Interviewer: The target is a phage major tail protein of the phi13 family: MSETRLTWDDTGKRFYETGVKQTVLYPQDESGAYPKGVAWNGVTAITESPSGAESNPLYADDIKYLDLISAEEYGATIEAYTYPEEFGVCQGEKELVKGVSIGQQDRSAFGLSWRTVLGNDVKKDAYGYKLHLMYGGMAAPSEKGYESINDSPDAITMSWEVTTTPVSVTGGKPTAIITIDSTKTDATKLKALEDVLYGESAAARLPLPDEVATIMNAAG

The starting minibinder is: DDYYDYMSEYEMLQRMQMRFLQELDREAEERGLWFSAEEMKEAFKYYLKNGADAEEVIELWLEENQ

Folding the sequences together gives this model.
């Protein structure tokens, strides 16, 4: 039998992607940077809607690091049980005085990072993860379908529709999303990126795409 | 009319949930803890059923997970 024969559904090659973990919000400042990361606990789902998206891989030192998606039409839906105060500000909330907030103020853009579990039929959820970086997000609350209060009380899942504005990247079309597969990247470089995203020696921040590429292309 | 009444009840429940879970998250952070979304859901269900505030829920969680 030829060793080059194609096979399907092999043990260990039945992959899946699920869950959302370690979501971080990065409000955008006036310069277009994302200098502050805030953990967003309580996110239940982030569902991407990349209409017309193209994959734009980045290569460095003969290693494929990133797939970039041209995101002129990239969007997402965020579902969560709660949100950090900083996201409220992104939606146009403002604190006038302590304990008193008003709405309908100008919205501000934000970035996000989150993980999805990458699993297979052998290691299950321990196989790996994908790290997602989103830029230039603008959220609009979507009304969640109402549940009858008389039925069974459950936690309400809040929902937002997010549209994006693409960001410049050297060597490709502007993009709003970077996806990094932990099983296909150097662990040391990935850790270096995550130390920036989550804050290790400096405050958590979202590096722009060119800086992401620099980090993932670093010698070491 | 019925729609507006339902929206008021929905908004009140949403605000109550947001407030409770934001407080839960703050109290957890002060103790070096953090809850998954599923744990937050269960904590809120416990609050609704028993009236326990965020601090009480955390104390119960600590007792069960020590």
């Amino acid at each position: 039998m030829s060793e080059t024969r194609l096979t399907w559904d092999d043990t260990g090659k039945r992959f899946y992607e699920t869950g959302v973990k370690q979501t971080v919000l990065y409000p955008q400042d006036e310069s277009g940077a994302y200098p502050k990361g805030v953990a967003w606990n309580g996110v239940t789902a982030i569902t991407e809607s990349p209409s017309g998206a193209e994959s734009n891989p980045l290569y460095a030192d003969d290693i494929k690091y990133l797939d970039l998606i041209s995101a002129e039409e990239y969007g997402a839906t965020i579902e969560a049980y709660t949100y950090p105060e900083e996201f409220g500000v992104c939606q146009g909330e403002k604190e006038l005085v302590k304990g008193v907030s008003i709405g309908q103020q100008d919205r501000s853009a934000f970035g996000l990072s989150w993980r999805t579990v990458l699993g297979n039929d052998v290691k299950k959820d321990a196989y790996g993860y994908k790290l997602h970086l989103m830029y230039g997000g603008m959220a609009a609350p979507s009304e969640k379908g109402y549940e009858s209060i008389n039925d069974s009380p459950d936690a309400i899942t809040m929902s937002w529709e997010v549209t994006t504005t693409p960001v410049s990247v050297t060597g490709g079309k502007p993009t709003a999303i970077i996806t990094i597969d932990s099983t296909k990247t150097d662990a040391t470089k990935l850790k270096a990126l995550e130390d920036v995203l989550y804050g290790e020696s400096a405050a958590a921040r979202l590096p722009l795409p060119d800086e992401v590429a620099t980090i993932m292309n670093a010698a070491g | 009319d019925d729609y507006y009444d339902y929206m008021s009840e929905y908004e009140m429940l949403q605000r109550m949930q947001m407030r409770f879970l934001q407080e839960l998250d703050r109290e957890a952070e002060e103790r070096g803890l953090w809850f998954s979304a599923e744990e937050m859901k269960e904590a809120f269900k416990y609050y609704l059923k028993n009236g326990a505030d965020a601090e009480e829920v955390i104390e119960l969680w600590l007792e069960e997970n020590q």

All structures and binding outcomes here are computer predictions, not measurements.

What does A37M do in the first round?

Designer: It is predicted to be strongly deleterious. Binder A37, in helix 2, rests against target G42 and Y81, and with methionine no reliable bound arrangement emerges. The spot probably has little room for a long side chain.

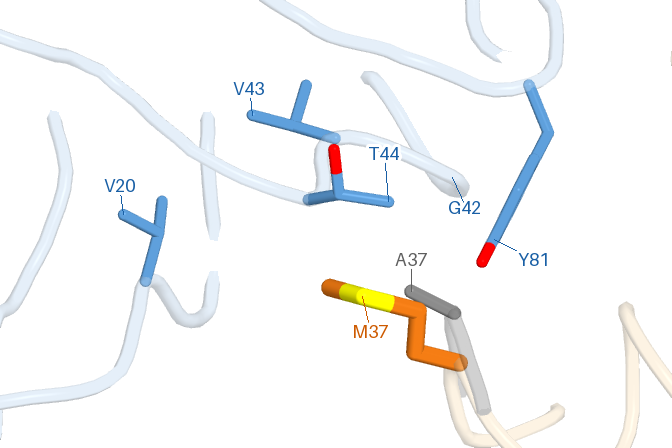
A37M near target G42, T44 and Y81, with the old side chain gray, the new one orange and target residues blue. The close-ups each come from a single predicted structure, whose polar contacts are dashed; the text goes by what most predictions agree on, which may be fewer bonds.

Interviewer: And L13E, in helix 1?

Designer: The predicted effect is sharply negative. Binder L13 lies against target I156, whereas the glutamate variant cannot be placed with confidence. Pressing a charge onto that hydrophobic side chain is likely costly.

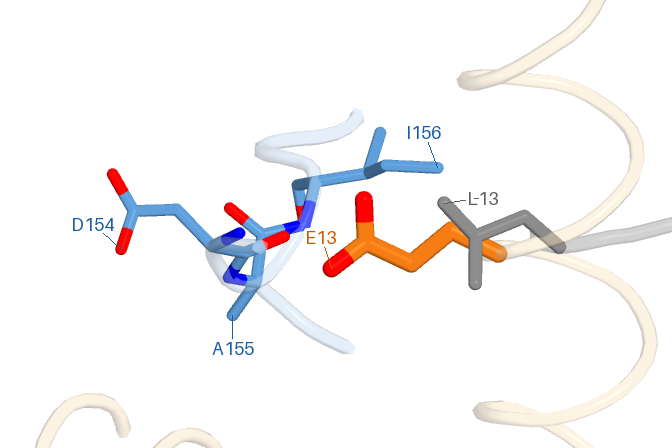
L13E beside target D154, A155 and I156.

Interviewer: How does Q17L fare?

Designer: It is computed to be highly unfavorable. Binder Q17 hydrogen-bonds to the backbone of target Y81 and I156 while touching A155 and I156. Leucine's side chain cannot make those bonds, which may explain why no convincing complex forms.

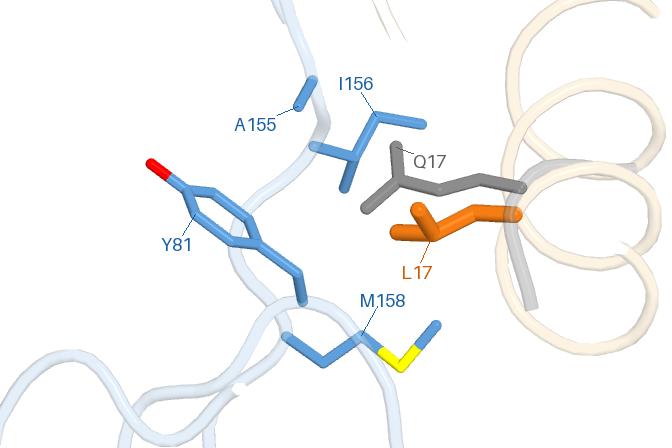
Q17L among target Y81, A155, I156 and M158.

Interviewer: What about F35H+A37F?

Designer: The pair is predicted to be severely damaging, leaving the binder's placement uncertain. Its loop residue F35 only grazes target N41, while A37 sits against G42 and Y81. Crowding at 37 would fit the methionine result, but neither mutation is isolated.

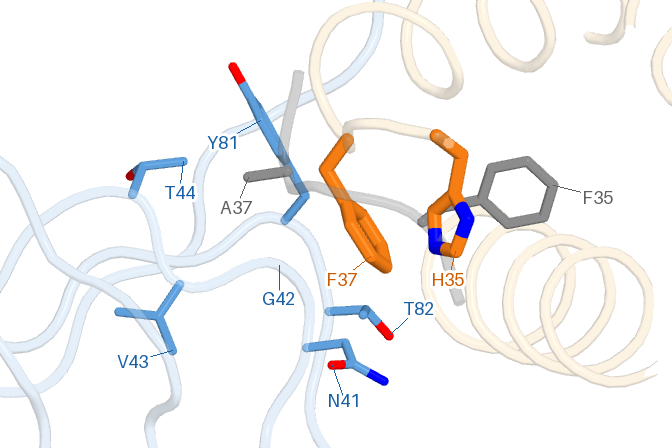
F35H+A37F near target N41, G42 and Y81.

Interviewer: And Y10H+Q17N?

Designer: The predicted effect is strongly negative, with no dependable complex. Binder Y10 leans on target Y146 and I156, and histidine offers a smaller, more polar ring. Asparagine may be too short for Q17's hydrogen bonds. Either could be responsible.

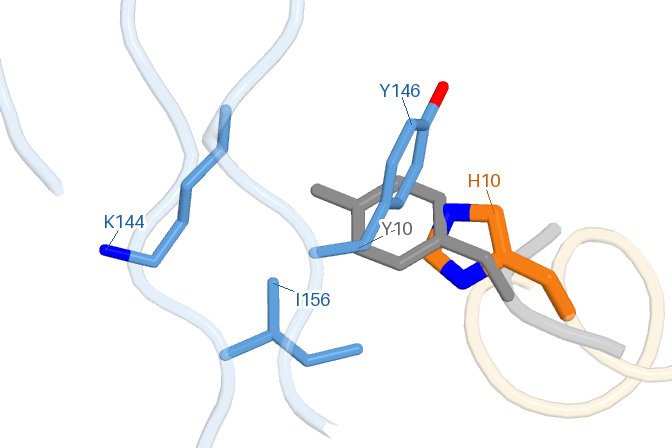
Y10H beside target K144, Y146 and I156.

Interviewer: What happens with K41F?

Designer: It is predicted to be very deleterious. Binder K41 lies along target Y81, and the variant finds no clear docking position. A rigid ring may not fit where a flexible lysine does.

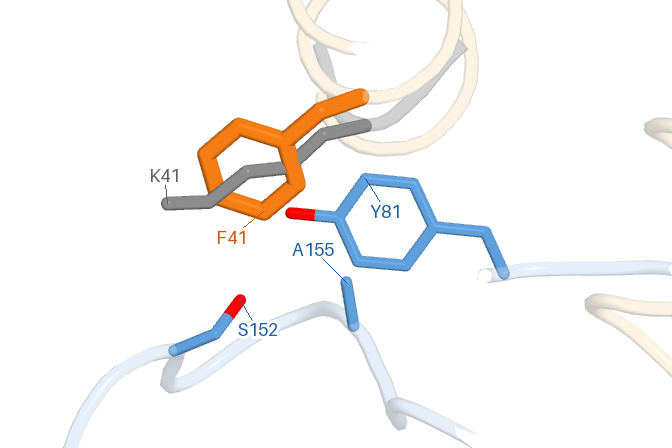
K41F near target Y81, S152 and A155.

Interviewer: And E9P?

Designer: It is predicted to be neutral, so the starting design remains the parent. Binder E9 rests on target I149, which proline only brushes. That contact seems to matter little.

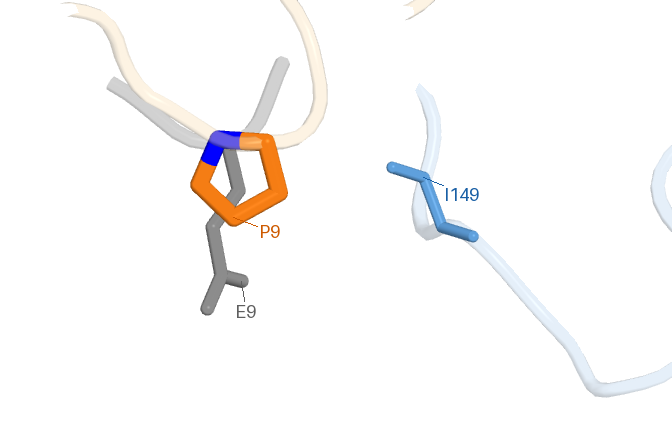
E9P beside target I149.

Interviewer: How about Q17N+D25N?

Designer: Together they are computed to be highly unfavorable. In the parent, Q17 bonds to the target backbone and D25 hydrogen-bonds to target N41; the variant has no trustworthy placement. This round cannot separate shortening one side chain from neutralizing the other.

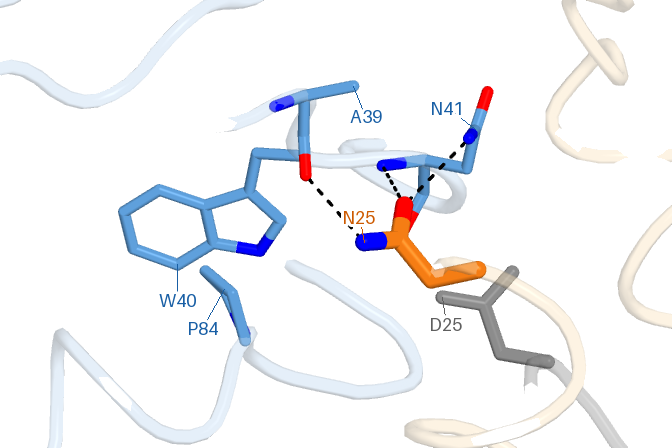
D25N near target A39, W40, N41 and P84.

Interviewer: What does E29Q+F35L do?

Designer: It is predicted to be beneficial and becomes the parent. Binder E29 has no consistent partner, but Q29 touches target A39 and hydrogen-bonds to its backbone. Where F35 skims target N41, L35 settles against it and bonds to it through its own backbone.

Elsewhere, binder D25 gains a bond to the N41 backbone and binder W34 meets target Q22 and V24, while binder Q14 leaves target M158. The loop appears to seat better, though neither mutation alone can be credited.

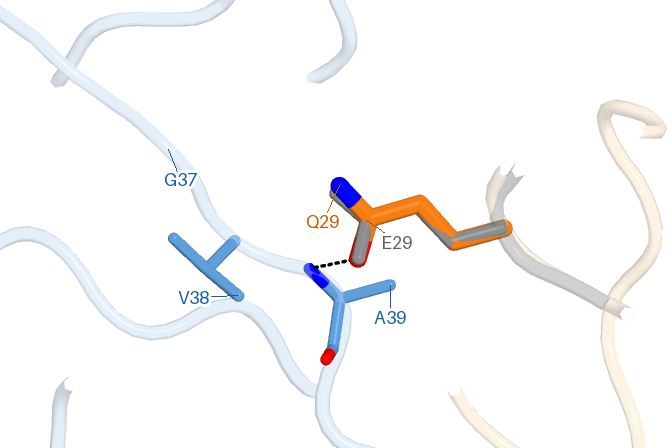
E29Q beside target G37, V38 and A39.

Interviewer: And Q17L on this parent?

Designer: Again it is predicted to be severely damaging. The bonds to the backbone of target Y81 and I156 become impossible, and no credible complex remains. The added loop contacts apparently cannot compensate.

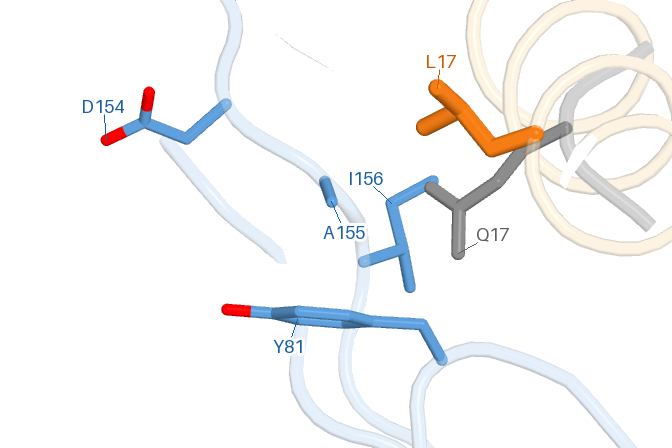
Q17L among target Y81, D154, A155 and I156.

Interviewer: What about D25N by itself?

Designer: It is predicted to be strongly advantageous and is carried forward. Binder N25 keeps aspartate's hydrogen bonds with target N41 and adds one to the backbone of target A39. The likely reason is that an amide can donate to a backbone carbonyl, which a carboxylate cannot. This points to Q17N as the problem in Q17N+D25N, although the parent differs.

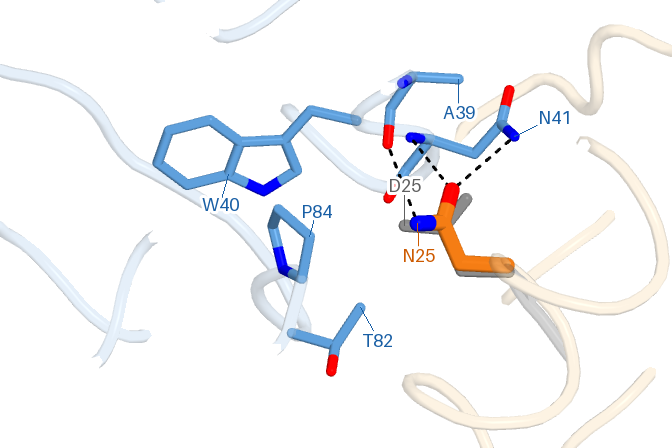
D25N near target A39, N41 and T82.

Interviewer: How does Q17N+K41L compare with that parent?

Designer: Its predicted effect is negative, and the binder shifts. N17 gives up glutamine's bonds to the target backbone and only grazes target I149. Binder residue 41 trades target Y81, D154 and A155 for P153. Binder Y10, L13 and Q14 all leave target I156, and new contacts, Q14 with target Y146 and F44 with target D151 and I156, seem insufficient. The mutations' separate effects are unknown.

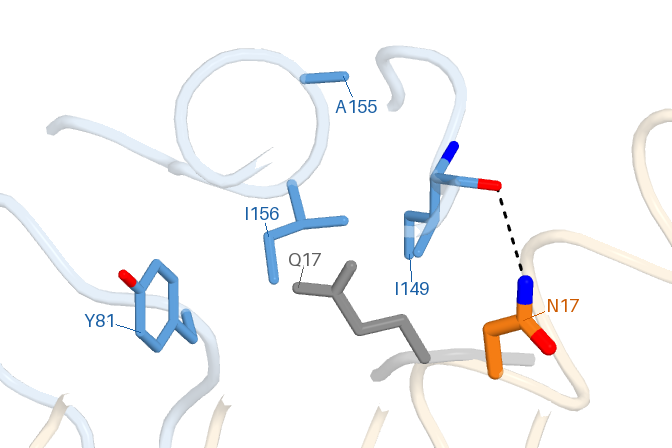
Q17N with target Y81, I149, A155 and I156.

Interviewer: And A37P+F44L?

Designer: That pair is computed to be unfavorable. Binder A37 touches target T44 and Y81 in this parent, and proline keeps only T44. Binder F44 has no lasting contact, and leucine merely brushes target D154. In helix 1, L13 loses target I156, and Q17 loses target A155 and its bond to Y81. Proline may disturb how the helices sit, but F44L could contribute.

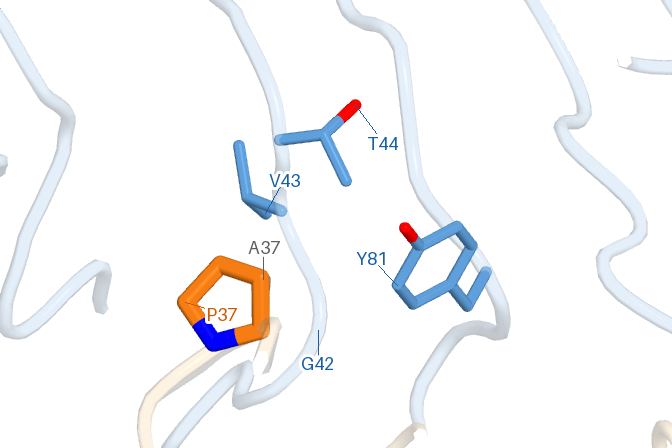
A37P near target G42, T44 and Y81.

Interviewer: What does the binder mutation Q22E do?

Designer: It is predicted to be deleterious. The glutamine hydrogen-bonds with target T82 and the Y83 backbone, and lies against P84 and E85. Glutamate instead bonds to the backbone of target E85, bringing two negative side chains close, where they probably repel. Binder M18 also swaps its backbone bond with target T82 for a simple contact.

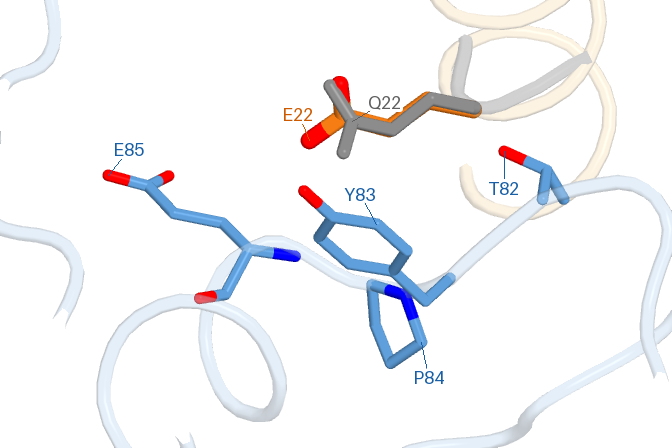
Q22E beside target T82, Y83, P84 and E85.

Interviewer: And D2S?

Designer: It is predicted to be neutral, and the parent stays. Neither aspartate nor serine engages the target steadily from this end of helix 1.

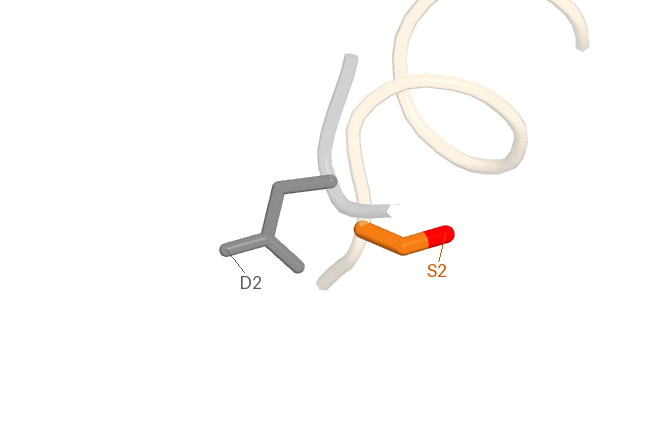
D2S, with no target residue close enough to draw.

Interviewer: What about L21D?

Designer: The predicted effect is heavily negative. Binder L21 nestles against target Y81 and T82, and with aspartate no well-defined complex appears. A short, charged group probably loses the hydrophobic contact and is costly to bury.

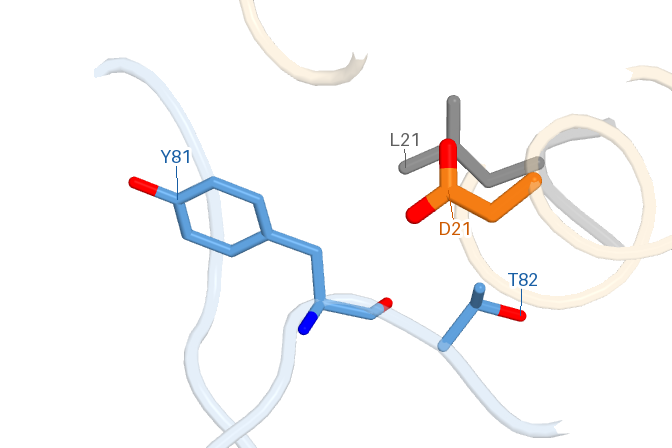
L21D beside target Y81 and T82.

Interviewer: How does E27V fare?

Designer: It is predicted to be tolerated, without gain, and is not kept. This helix 1 position makes no persistent target contact with either side chain.

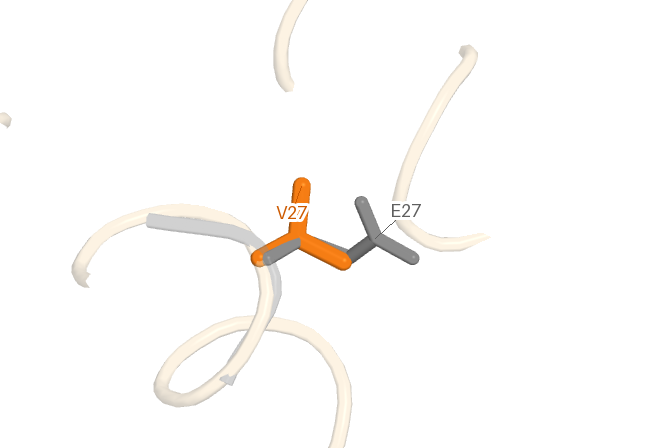
E27V, with no target residue within drawing range.

Interviewer: And D2S+M12Q?

Designer: The pair is computed to be neutral, so the parent stands. Both helix 1 positions lack a regular target partner before and after, which plausibly explains it.

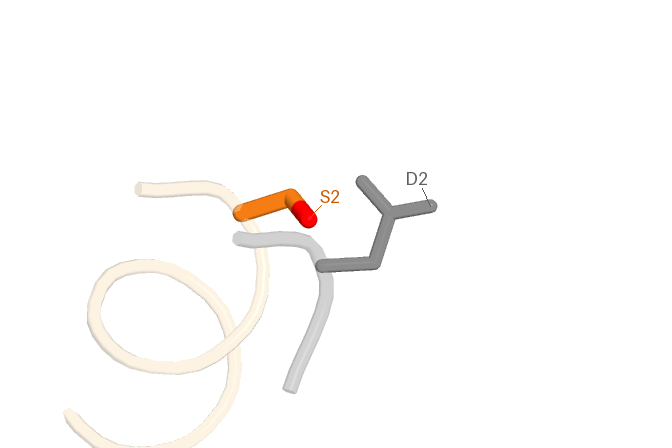
D2S, with no target residue near enough to show.

Interviewer: Which design is best overall?

Designer: The one carrying D25N+E29Q+F35L, predicted to bind far better than the start: DDYYDYMSEYEMLQRMQMRFLQELNREAQERGLWLSAEEMKEAFKYYLKNGADAEEVIELWLEENQ

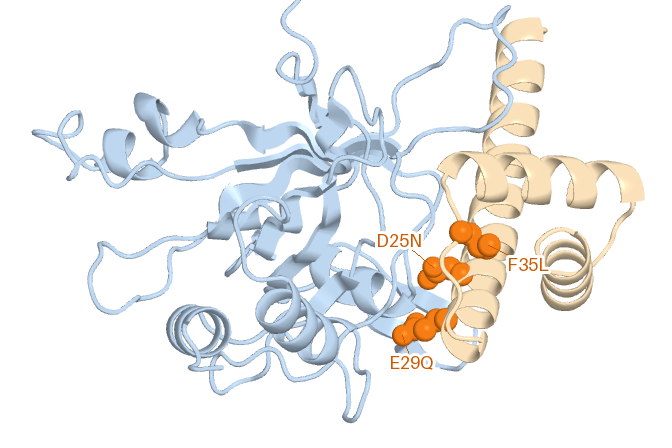
The final complex, with the target pale blue, the binder pale orange and the D25N+E29Q+F35L side chains as orange spheres.

Interviewer: What does this target want from a binder?

Designer: The predictions favor neutral amides along helix 1 that hydrogen-bond to the target's backbone: Q17 to target Y81 and I156, Q22 to Y83, N25 to A39 and N41, and Q29 to A39. Length appears to matter at 17, where every variant lacking glutamine fares worse.

They also favor hydrophobic contacts beside those bonds, with binder Y10 and L13 on target I156, M18 on Y83 and M158, and L21 on Y81 and T82. In the binder's loop, W34 covers target V24 and A39, and L35 meets N41. Helix 2 does best with a small alanine at 37 and a flexible lysine at 41, both against target Y81. Binder R26 and K45 form modelled salt bridges with target E85 and D154, though no round tests them.

The predictions argue against acidic side chains at binder positions 13, 21, 22 and 25, bulk at 37, and phenylalanine at 41. The changes tried at 2, 9, 12 and 27 make little predicted difference.